The surface that this minibinder covered on RuvC, a crossover junction endodeoxyribonuclease from Chelativorans sp., consisted of an exposed strand edge, a largely nonpolar patch formed by neighbouring helices, and the loops around them. The 73-residue binder faced it with a helix and four strands.

Target sequence: MTGTIRIIGIDPGLRRTGWAVIETVGNSLRFIGAGTVRSNDKADLASRLCQLHDGLAEILHLHMPQEAAVEATFVNKDAVATLKLGQARGIAMLVPARAGLRVAEYAPNAVKKAVIGVGHGEKRQIHMMVKVLMPKALFDGDDAADAIAVAICHAHHRQSPAWRLALEAQP

Starting binder: DEALIRRIFRAVYAENGMPLPDYEVELLAPFSDEAEGIRSYAYRFRNRRDPDDVVFLHLVIQNGKAVNARIFQ

A model of the two together, with the target as the first chain:
């Protein structure tokens, strides 16, 4: 008998940061909202970080989540892009932390495993499963889908499902 | 096996505390990785008397054991 918990999942990016809010009741997950917070890529870095901060703060105010989950996205070969992603990720953690939320971090393989059962699955398979499981999630683009996957991952890690009892009772 | 899937769904759904509607069940999205012994399934449960009442079960089985079962609404 668990109460309702509202979770925000965040997929950081300097130009676009994906967010998704879901709600848990026991082993049930319900979709609340998803979208993208954008920054102006023609603005200086400080202004872009403020835009991400303000956008995420608005989402928290609108949806009032109780827990936050952020993906530890590994950036590839470009040192400048890696630094910019790290800065965006800092904002993605800072905003919910300043709002008093507990912030959990998940590696990309943990997020994939939560959605499709393996940590090395194709990104297309992850997005397809998200669309199947949450068809009410009206989203356009990969950022929101990735954020939904992060939120699902957090929901899985925070409590044990009741399904084990059903399977243990199986002859 | 549909009977097993319905039993798992009922157990997970019971935490909602509400009577279980008469649902139709359909498998939508199987995934298998034989090297990992993984089978992942998405089942759609549609209320026969209210087609807009649709619920999903995500089931992950590894090496013959269910390692995750979650309802999506």
């Amino acid at each position: 008998m668990t109460g309702t918990i509202r979770i925000i999942g965040i997929d950081p990016g300097l130009r676009r940061t994906g967010w998704a809010v879901i709600e848990t009741v026991g082993n049930s997950l319900r979709f609340i909202g998803a979208g993208t917070v954008r920054s102006n890529d023609k603005a200086d870095l400080a202004s872009r970080l403020c835009q991400l901060h303000d956008g995420l703060a608005e989402i928290l105010h609108l949806h009032m989540p109780q827990e936050a989950a952020v993906e530890a996205t590994f950036v590839n070969k470009d040192a400048v892009a890696t630094l910019k992603l790290g800065q965006a990720r800092g904002i993605a953690m800072l905003v919910p932390a300043r709002a008093g939320l507990r912030v959990a971090e998940y590696a990309p393989n943990a997020v994939k495993k939560a959605v499709i059962g393996v940590g090395h699955g194709e990104k297309r398979q992850i997005h397809m499963m998200v669309k199947v499981l949450m068809p009410k999630a009206l989203f356009d683009g990969d950022d929101a889908a990735d954020a939904i996957a992060v939120a699902i991952c957090h929901a899985h890690h925070r409590q044990s499902p009741a399904w084990r009892l059903a399977l243990e009772a199986q002859p | 096996d549909e009977a097993l899937i319905r039993r798992i769904f009922r157990a997970v759904y019971a935490e909602n505390g509400m009577p279980l509607p008469d649902y139709e069940v359909e498998l939508l999205a199987p995934f298998s990785d034989e090297a990992e012994g993984i089978r992942s399934y998405a089942y759609r449960f549609r209320n026969r008397r209210d087609p807009d009442d649709v619920v999903f079960l995500h089931l992950v089985i590894q090496n013959g054991k269910a390692v995750n079962a979650r309802i999506f609404q």

Every structure and binding verdict here came from computation, not experiment. Each trial made substitutions in the binder and was compared with the running best, initially the starting design.

Trial 1 combined D33→M, V67→W and N68→T. On the binder's first strand, D33 touched target V118 and hydrogen-bonded to H120; on its fourth, V67 grazed target W163 and N68 bonded to target H156. The modelled interface deteriorated. No reliable pose emerged, so the loss of two polar contacts was only a possible cause.

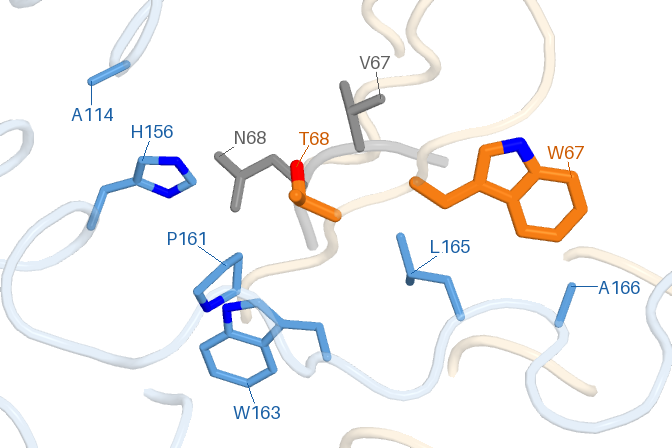
N68→T and V67→W near target H156 and W163, with old side chains gray, new ones orange and target residues blue. These views use one predicted model apiece and draw its polar contacts as dashes; a bond that most other predictions lack is treated as absent in the text.

Trial 2 made E15→A, N16→L and F56→Y. The binder's loop residues E15 and N16 hydrogen-bonded to target N27 and S28 respectively, while F56, on the third strand, rested on target P135. The prediction was about level. The loop's bonds may have been worth little, although the variant could not be placed with confidence.

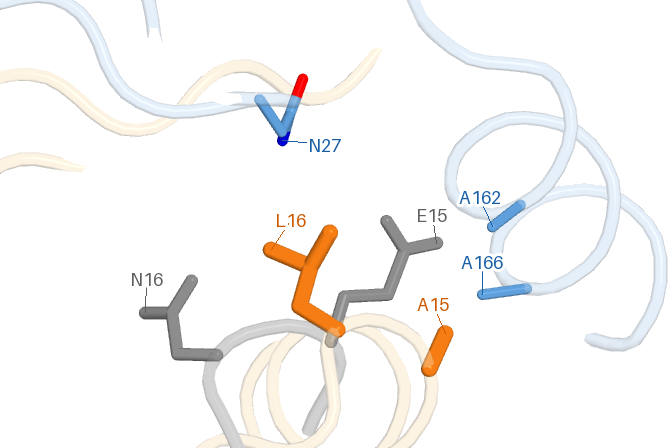
E15→A and N16→L near target N27, A162 and A166, with the old binder laid onto the new pose.

Trial 3 isolated N16→L, removing the amide that bonded to target S28. Again, predicted binding hardly moved. The pose was uncertain, but the result suggested that this hydrogen bond was dispensable.

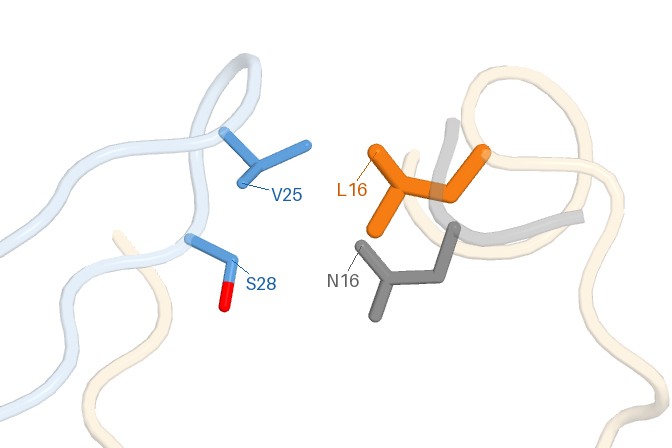
N16→L beside target V25 and S28.

Trial 4 paired H58→M with A66→M. Third-strand H58 lay against target V115 and L133 and bonded to the V115 backbone; fourth-strand A66 brushed target W163 and L167. The pair was predicted to bind worse and gave no dependable pose. Methionine cannot donate histidine's hydrogen bond, a plausible cost that could not be separated from the effect of A66→M.

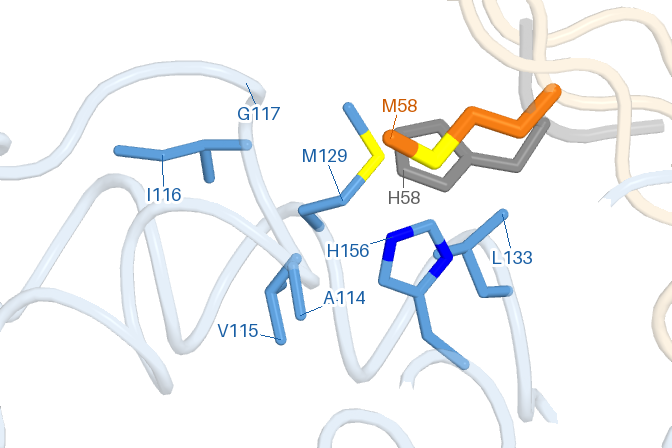
H58→M among target V115, I116 and L133.

Trial 5 made Q73→E at the end of the fourth strand, where the binder's backbone paired with that of target L29. The modelled interface improved, and this became the running best. E73 kept the pairing, hydrogen-bonded to target S28 and lay against S28 and R30. Its negative charge probably suited the neighbouring arginine.

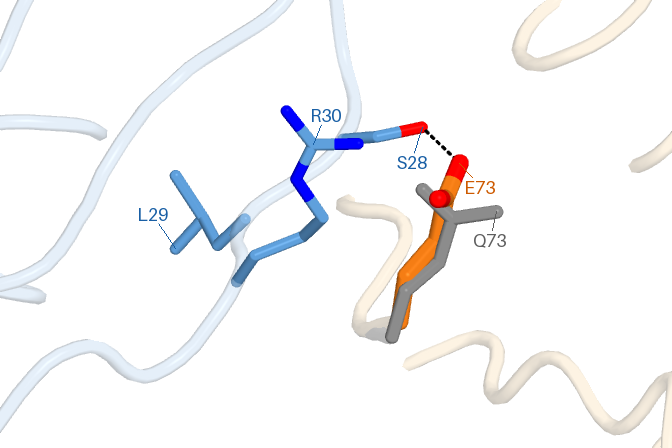
Q73→E alongside target S28, L29 and R30.

Trial 6 introduced R7→Q in the binder's helix, where arginine only just reached target Q170 and P171. Predicted binding stayed much the same. The glutamine settled against target Q170, and gains and losses of contact elsewhere apparently balanced out.

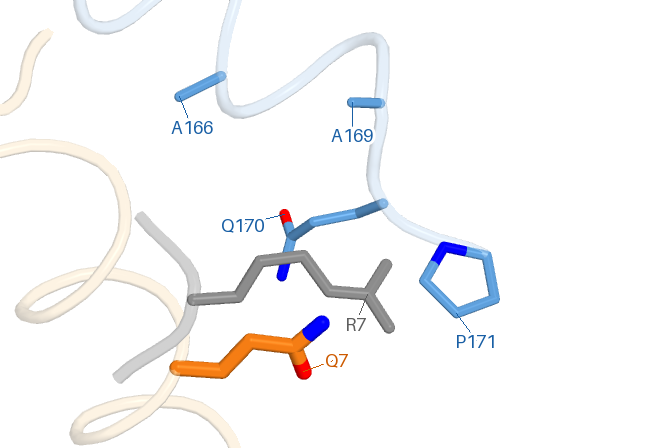
R7→Q near target Q170 and P171.

Trial 7 tested N68→W, replacing a side chain that touched and hydrogen-bonded to target H156. It probably came out behind in the prediction. Tryptophan reached target A114, H156 and H157 and bonded to the H156 backbone, but binder R70 lost its bond to H156 and binder I38 left target V118. The large ring may have disturbed its neighbours.

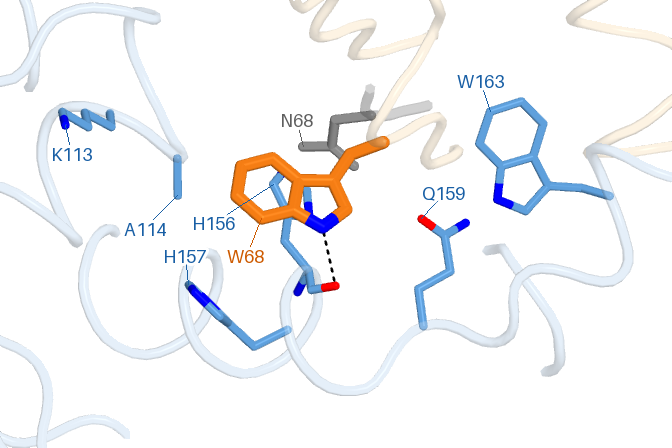
N68→W among target A114, H156 and H157.

Trial 8 brought together I38→S, R70→N and E73→W. Second-strand I38 touched target V118. Fourth-strand R70 lay across target L29, H156 and Q159, bonding to the latter two and the A155 backbone, while E73 engaged target S28 through R30. The modelled interface probably deteriorated. S38 bonded to the target G117 backbone, but N70 touched only target N27 and L29, and W73 kept just the backbone pairing. Sparser contact along the fourth strand was a likely cost.

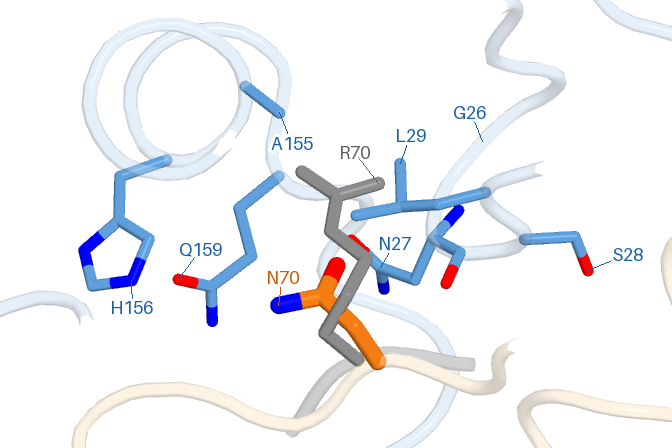
R70→N near target N27, L29, H156 and Q159.

Trial 9 joined I8→W, at a helix position touching target L167, with R70→Q, where arginine spanned target L29, A155, H156 and Q159. The design was predicted to bind worse, with some doubt. W8 met target A166 and bonded to the A162 backbone; Q70 touched target L29 and bonded to the N27 backbone. Binder I71 lost its pairing with target N27, which, along with the shorter reach at position 70, may have explained the result.

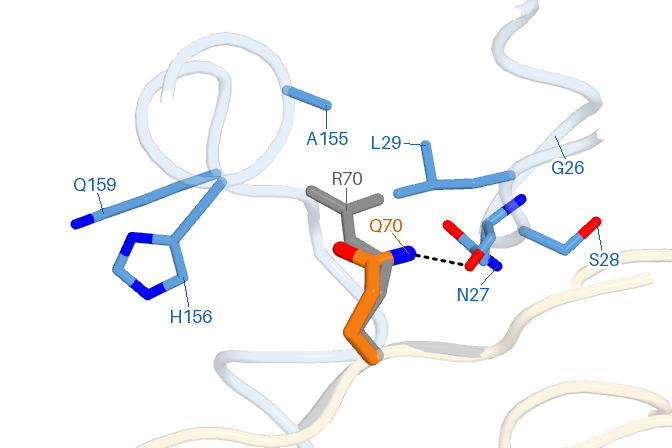
R70→Q near target N27, L29, A155 and H156.

Trial 10 made the single substitution F72→I in the fourth strand, where the ring nestled among target L29, L133, M134 and I152. This fell far behind in the prediction, and no trustworthy pose remained. Isoleucine is also nonpolar, but its smaller, branched side chain presumably could not fill the same space.

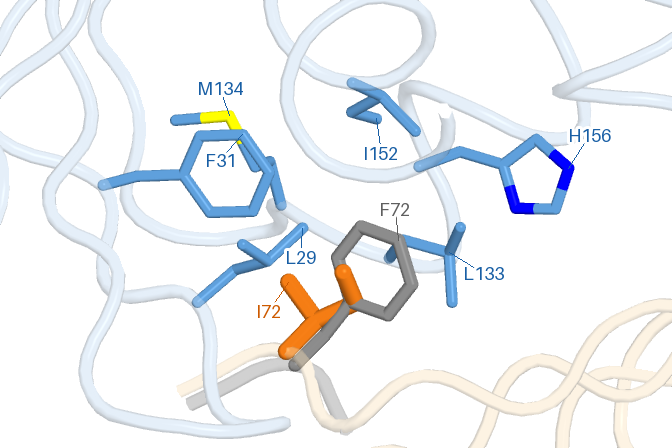
F72→I among target L29, L133, M134 and I152.

Trial 11 combined I8→T, A66→P and R70→F. Both I8 and A66 touched target L167, and R70 stretched from target L29 to A155, H156 and Q159. The modelled interface improved greatly, and all three substitutions entered the running best. T8 and P66 both met target W163, with P66 retaining L167, while F70 covered target N27, S28, L29, A155, H156 and Q159. The ring plausibly bridged strand and helix as asparagine and glutamine had not, and proline may have stiffened the binder, but no substitution could be credited alone.

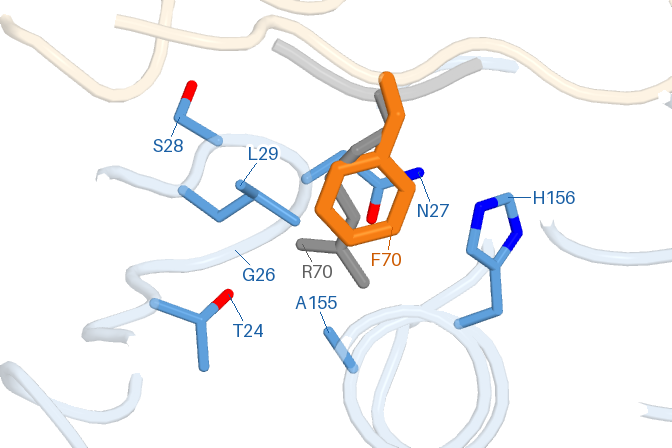
R70→F among target N27, S28, L29, A155 and H156.

Trial 12 made F31→N in the binder's first strand, whose ring lay on target I116, Q125, M128 and M129. The variant was predicted to bind far worse. Asparagine held no lasting contact with the target, probably being too short and polar for this mostly hydrophobic patch.

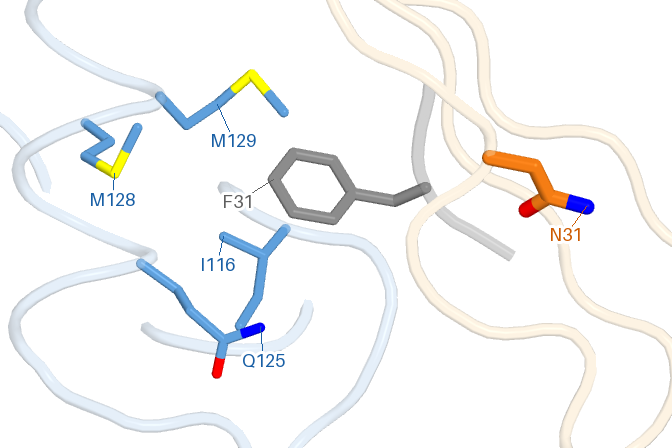
Binder F31→N facing target I116, Q125, M128 and M129.

Trial 13 applied T8→I, N68→S and I71→T. T8 touched target W163, N68 bonded to target H156 and Q159, and I71 leaned on target S28 while pairing with the N27 and L29 backbones. The prediction showed little change, so the running best stood. I8 added target L167, S68 made only glancing contacts, and T71 kept the pairing while bonding to target S28. These effects may have been small or may have cancelled.

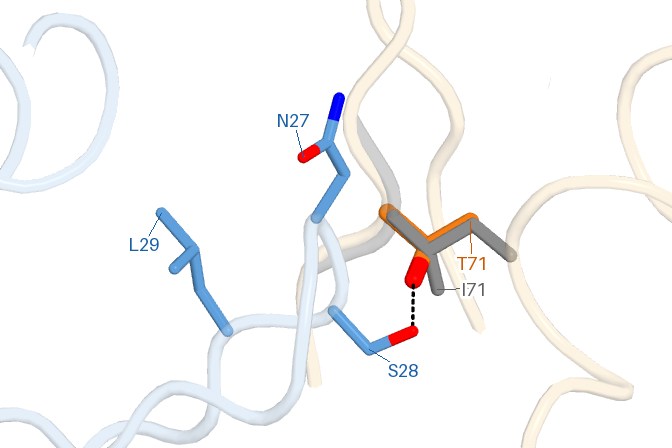
I71→T alongside target N27, S28 and L29.

Trial 14 grouped T8→W, F56→Y and V67→M. T8 sat against target W163, F56 covered target L133 and P135, and the V67 backbone bonded to target R164. The modelled interface deteriorated sharply. Without a credible pose, contacts could not explain why, although tryptophan at position 8 had now appeared in two setbacks and may have been too bulky.

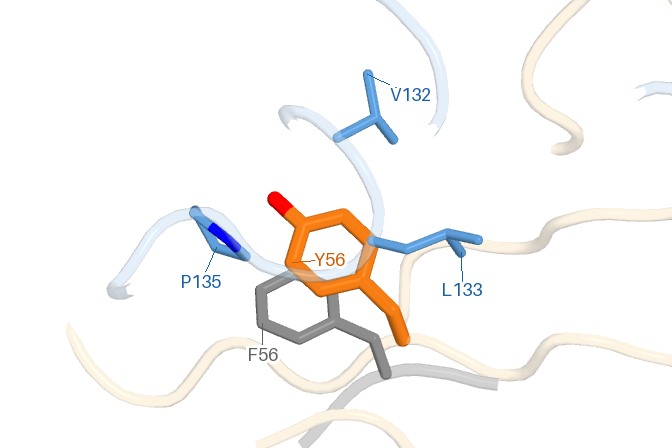
F56→Y near target V132, L133 and P135.

Trial 15 paired E15→Y with H58→Q. E15 only skimmed the target around N27 and A162, while H58 touched target L133 and bonded to the I116 backbone. The pair came out far behind in the prediction. Yet Y15 reached target M1, N27, A162 and W163 and bonded to S160, and Q58 kept target L133 while bonding to H156 and the A114 and V115 backbones. Binder T8 did lose target W163, but the contacts offered no clear explanation for so large a drop.

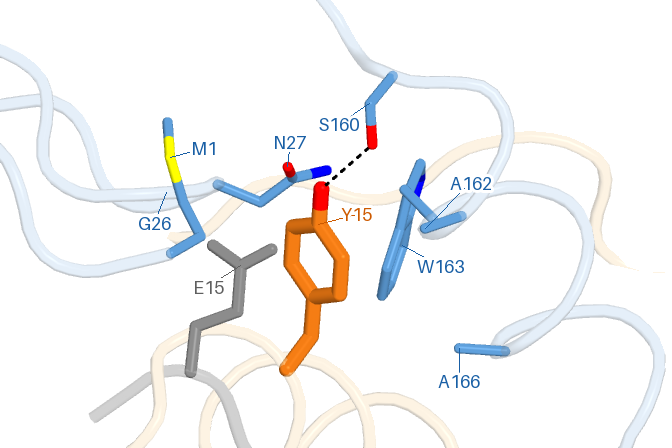
E15→Y among target M1, N27, S160, A162 and W163.

Trial 16 made I38→R and I71→T, replacing isoleucines that rested on target V118 and S28 respectively. The design was predicted to bind better and became the running best. R38 kept target V118 and bonded to the G117 backbone, despite the nearby positive charge of target K113. T71 again bonded to target S28, and binder E73 extended its backbone pairing to target F31. The added hydrogen bonds probably helped, though neither substitution was tested alone.

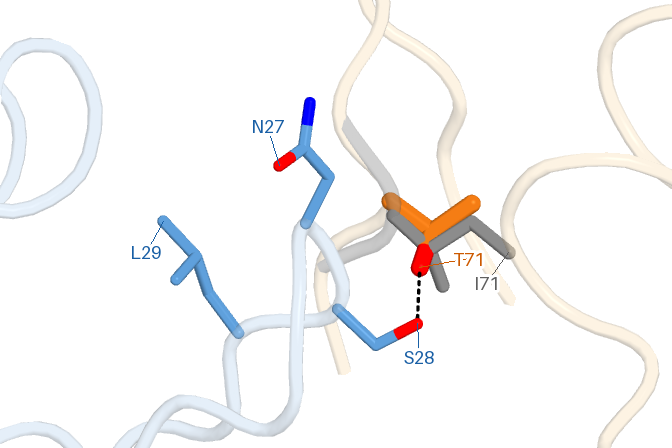
I71→T beside target N27, S28 and L29.

Trial 17 combined E15→Q, N16→T and F56→Y. Neither loop residue had a persistent target partner, and F56 lay on target L133 and P135. The prediction was essentially unchanged, and the substitutions were not kept. Q15 and T16 merely brushed the target, while Y56 retained both partners, suggesting that its hydroxyl mattered little.

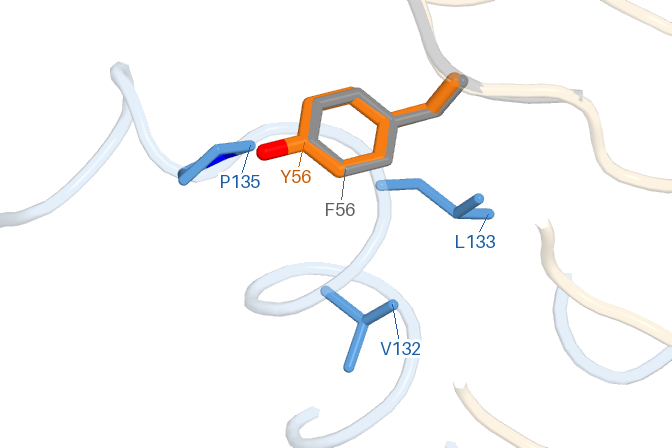
F56→Y beside target V132, L133 and P135.

The overall best design was that of trial 16, carrying I8→T, I38→R, A66→P, R70→F, I71→T and Q73→E. It had a confidently modelled interface and was predicted to bind far better than the start.

Final binder: DEALIRRTFRAVYAENGMPLPDYEVELLAPFSDEAEGRRSYAYRFRNRRDPDDVVFLHLVIQNGKPVNAFTFE

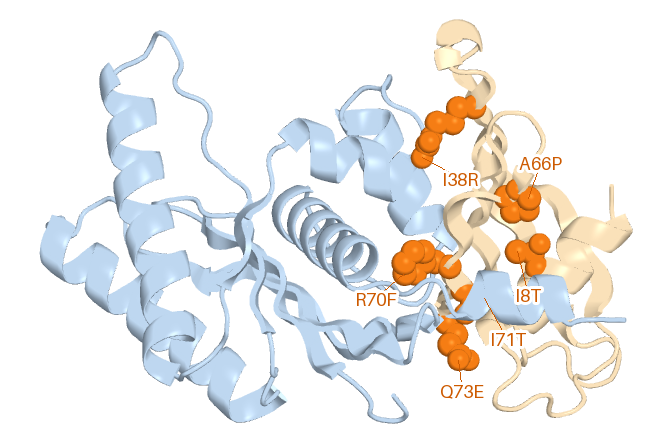
The whole final complex, with the target pale blue, the binder pale orange and side chains that differ from the start as orange spheres.

The predictions favored a binder whose fourth strand paired with the target's backbone at N27, L29 and F31, supported by aromatic rings on the nonpolar surface. The clearest needs were phenylalanine at binder position 72, against target L29, L133, M134 and I152, and at binder position 31, against target I116, M128 and M129. Glutamate at position 73, beside target R30, was favored on its own. Phenylalanine at 70, threonine at 8 and proline at 66 were favored as a group around target H156 and W163, as were arginine at 38 and threonine at 71 as hydrogen-bonding partners for target G117 and S28.

The predictions argued most directly against shrinking the binder's rings at 31 and 72. Less certainly, they disfavored tryptophan at 8 or 68, amide side chains at 70, and replacing histidine at 58. Substitutions at binder positions 7 and 16 made little computed difference, and additional contacts alone did not ensure better predicted binding.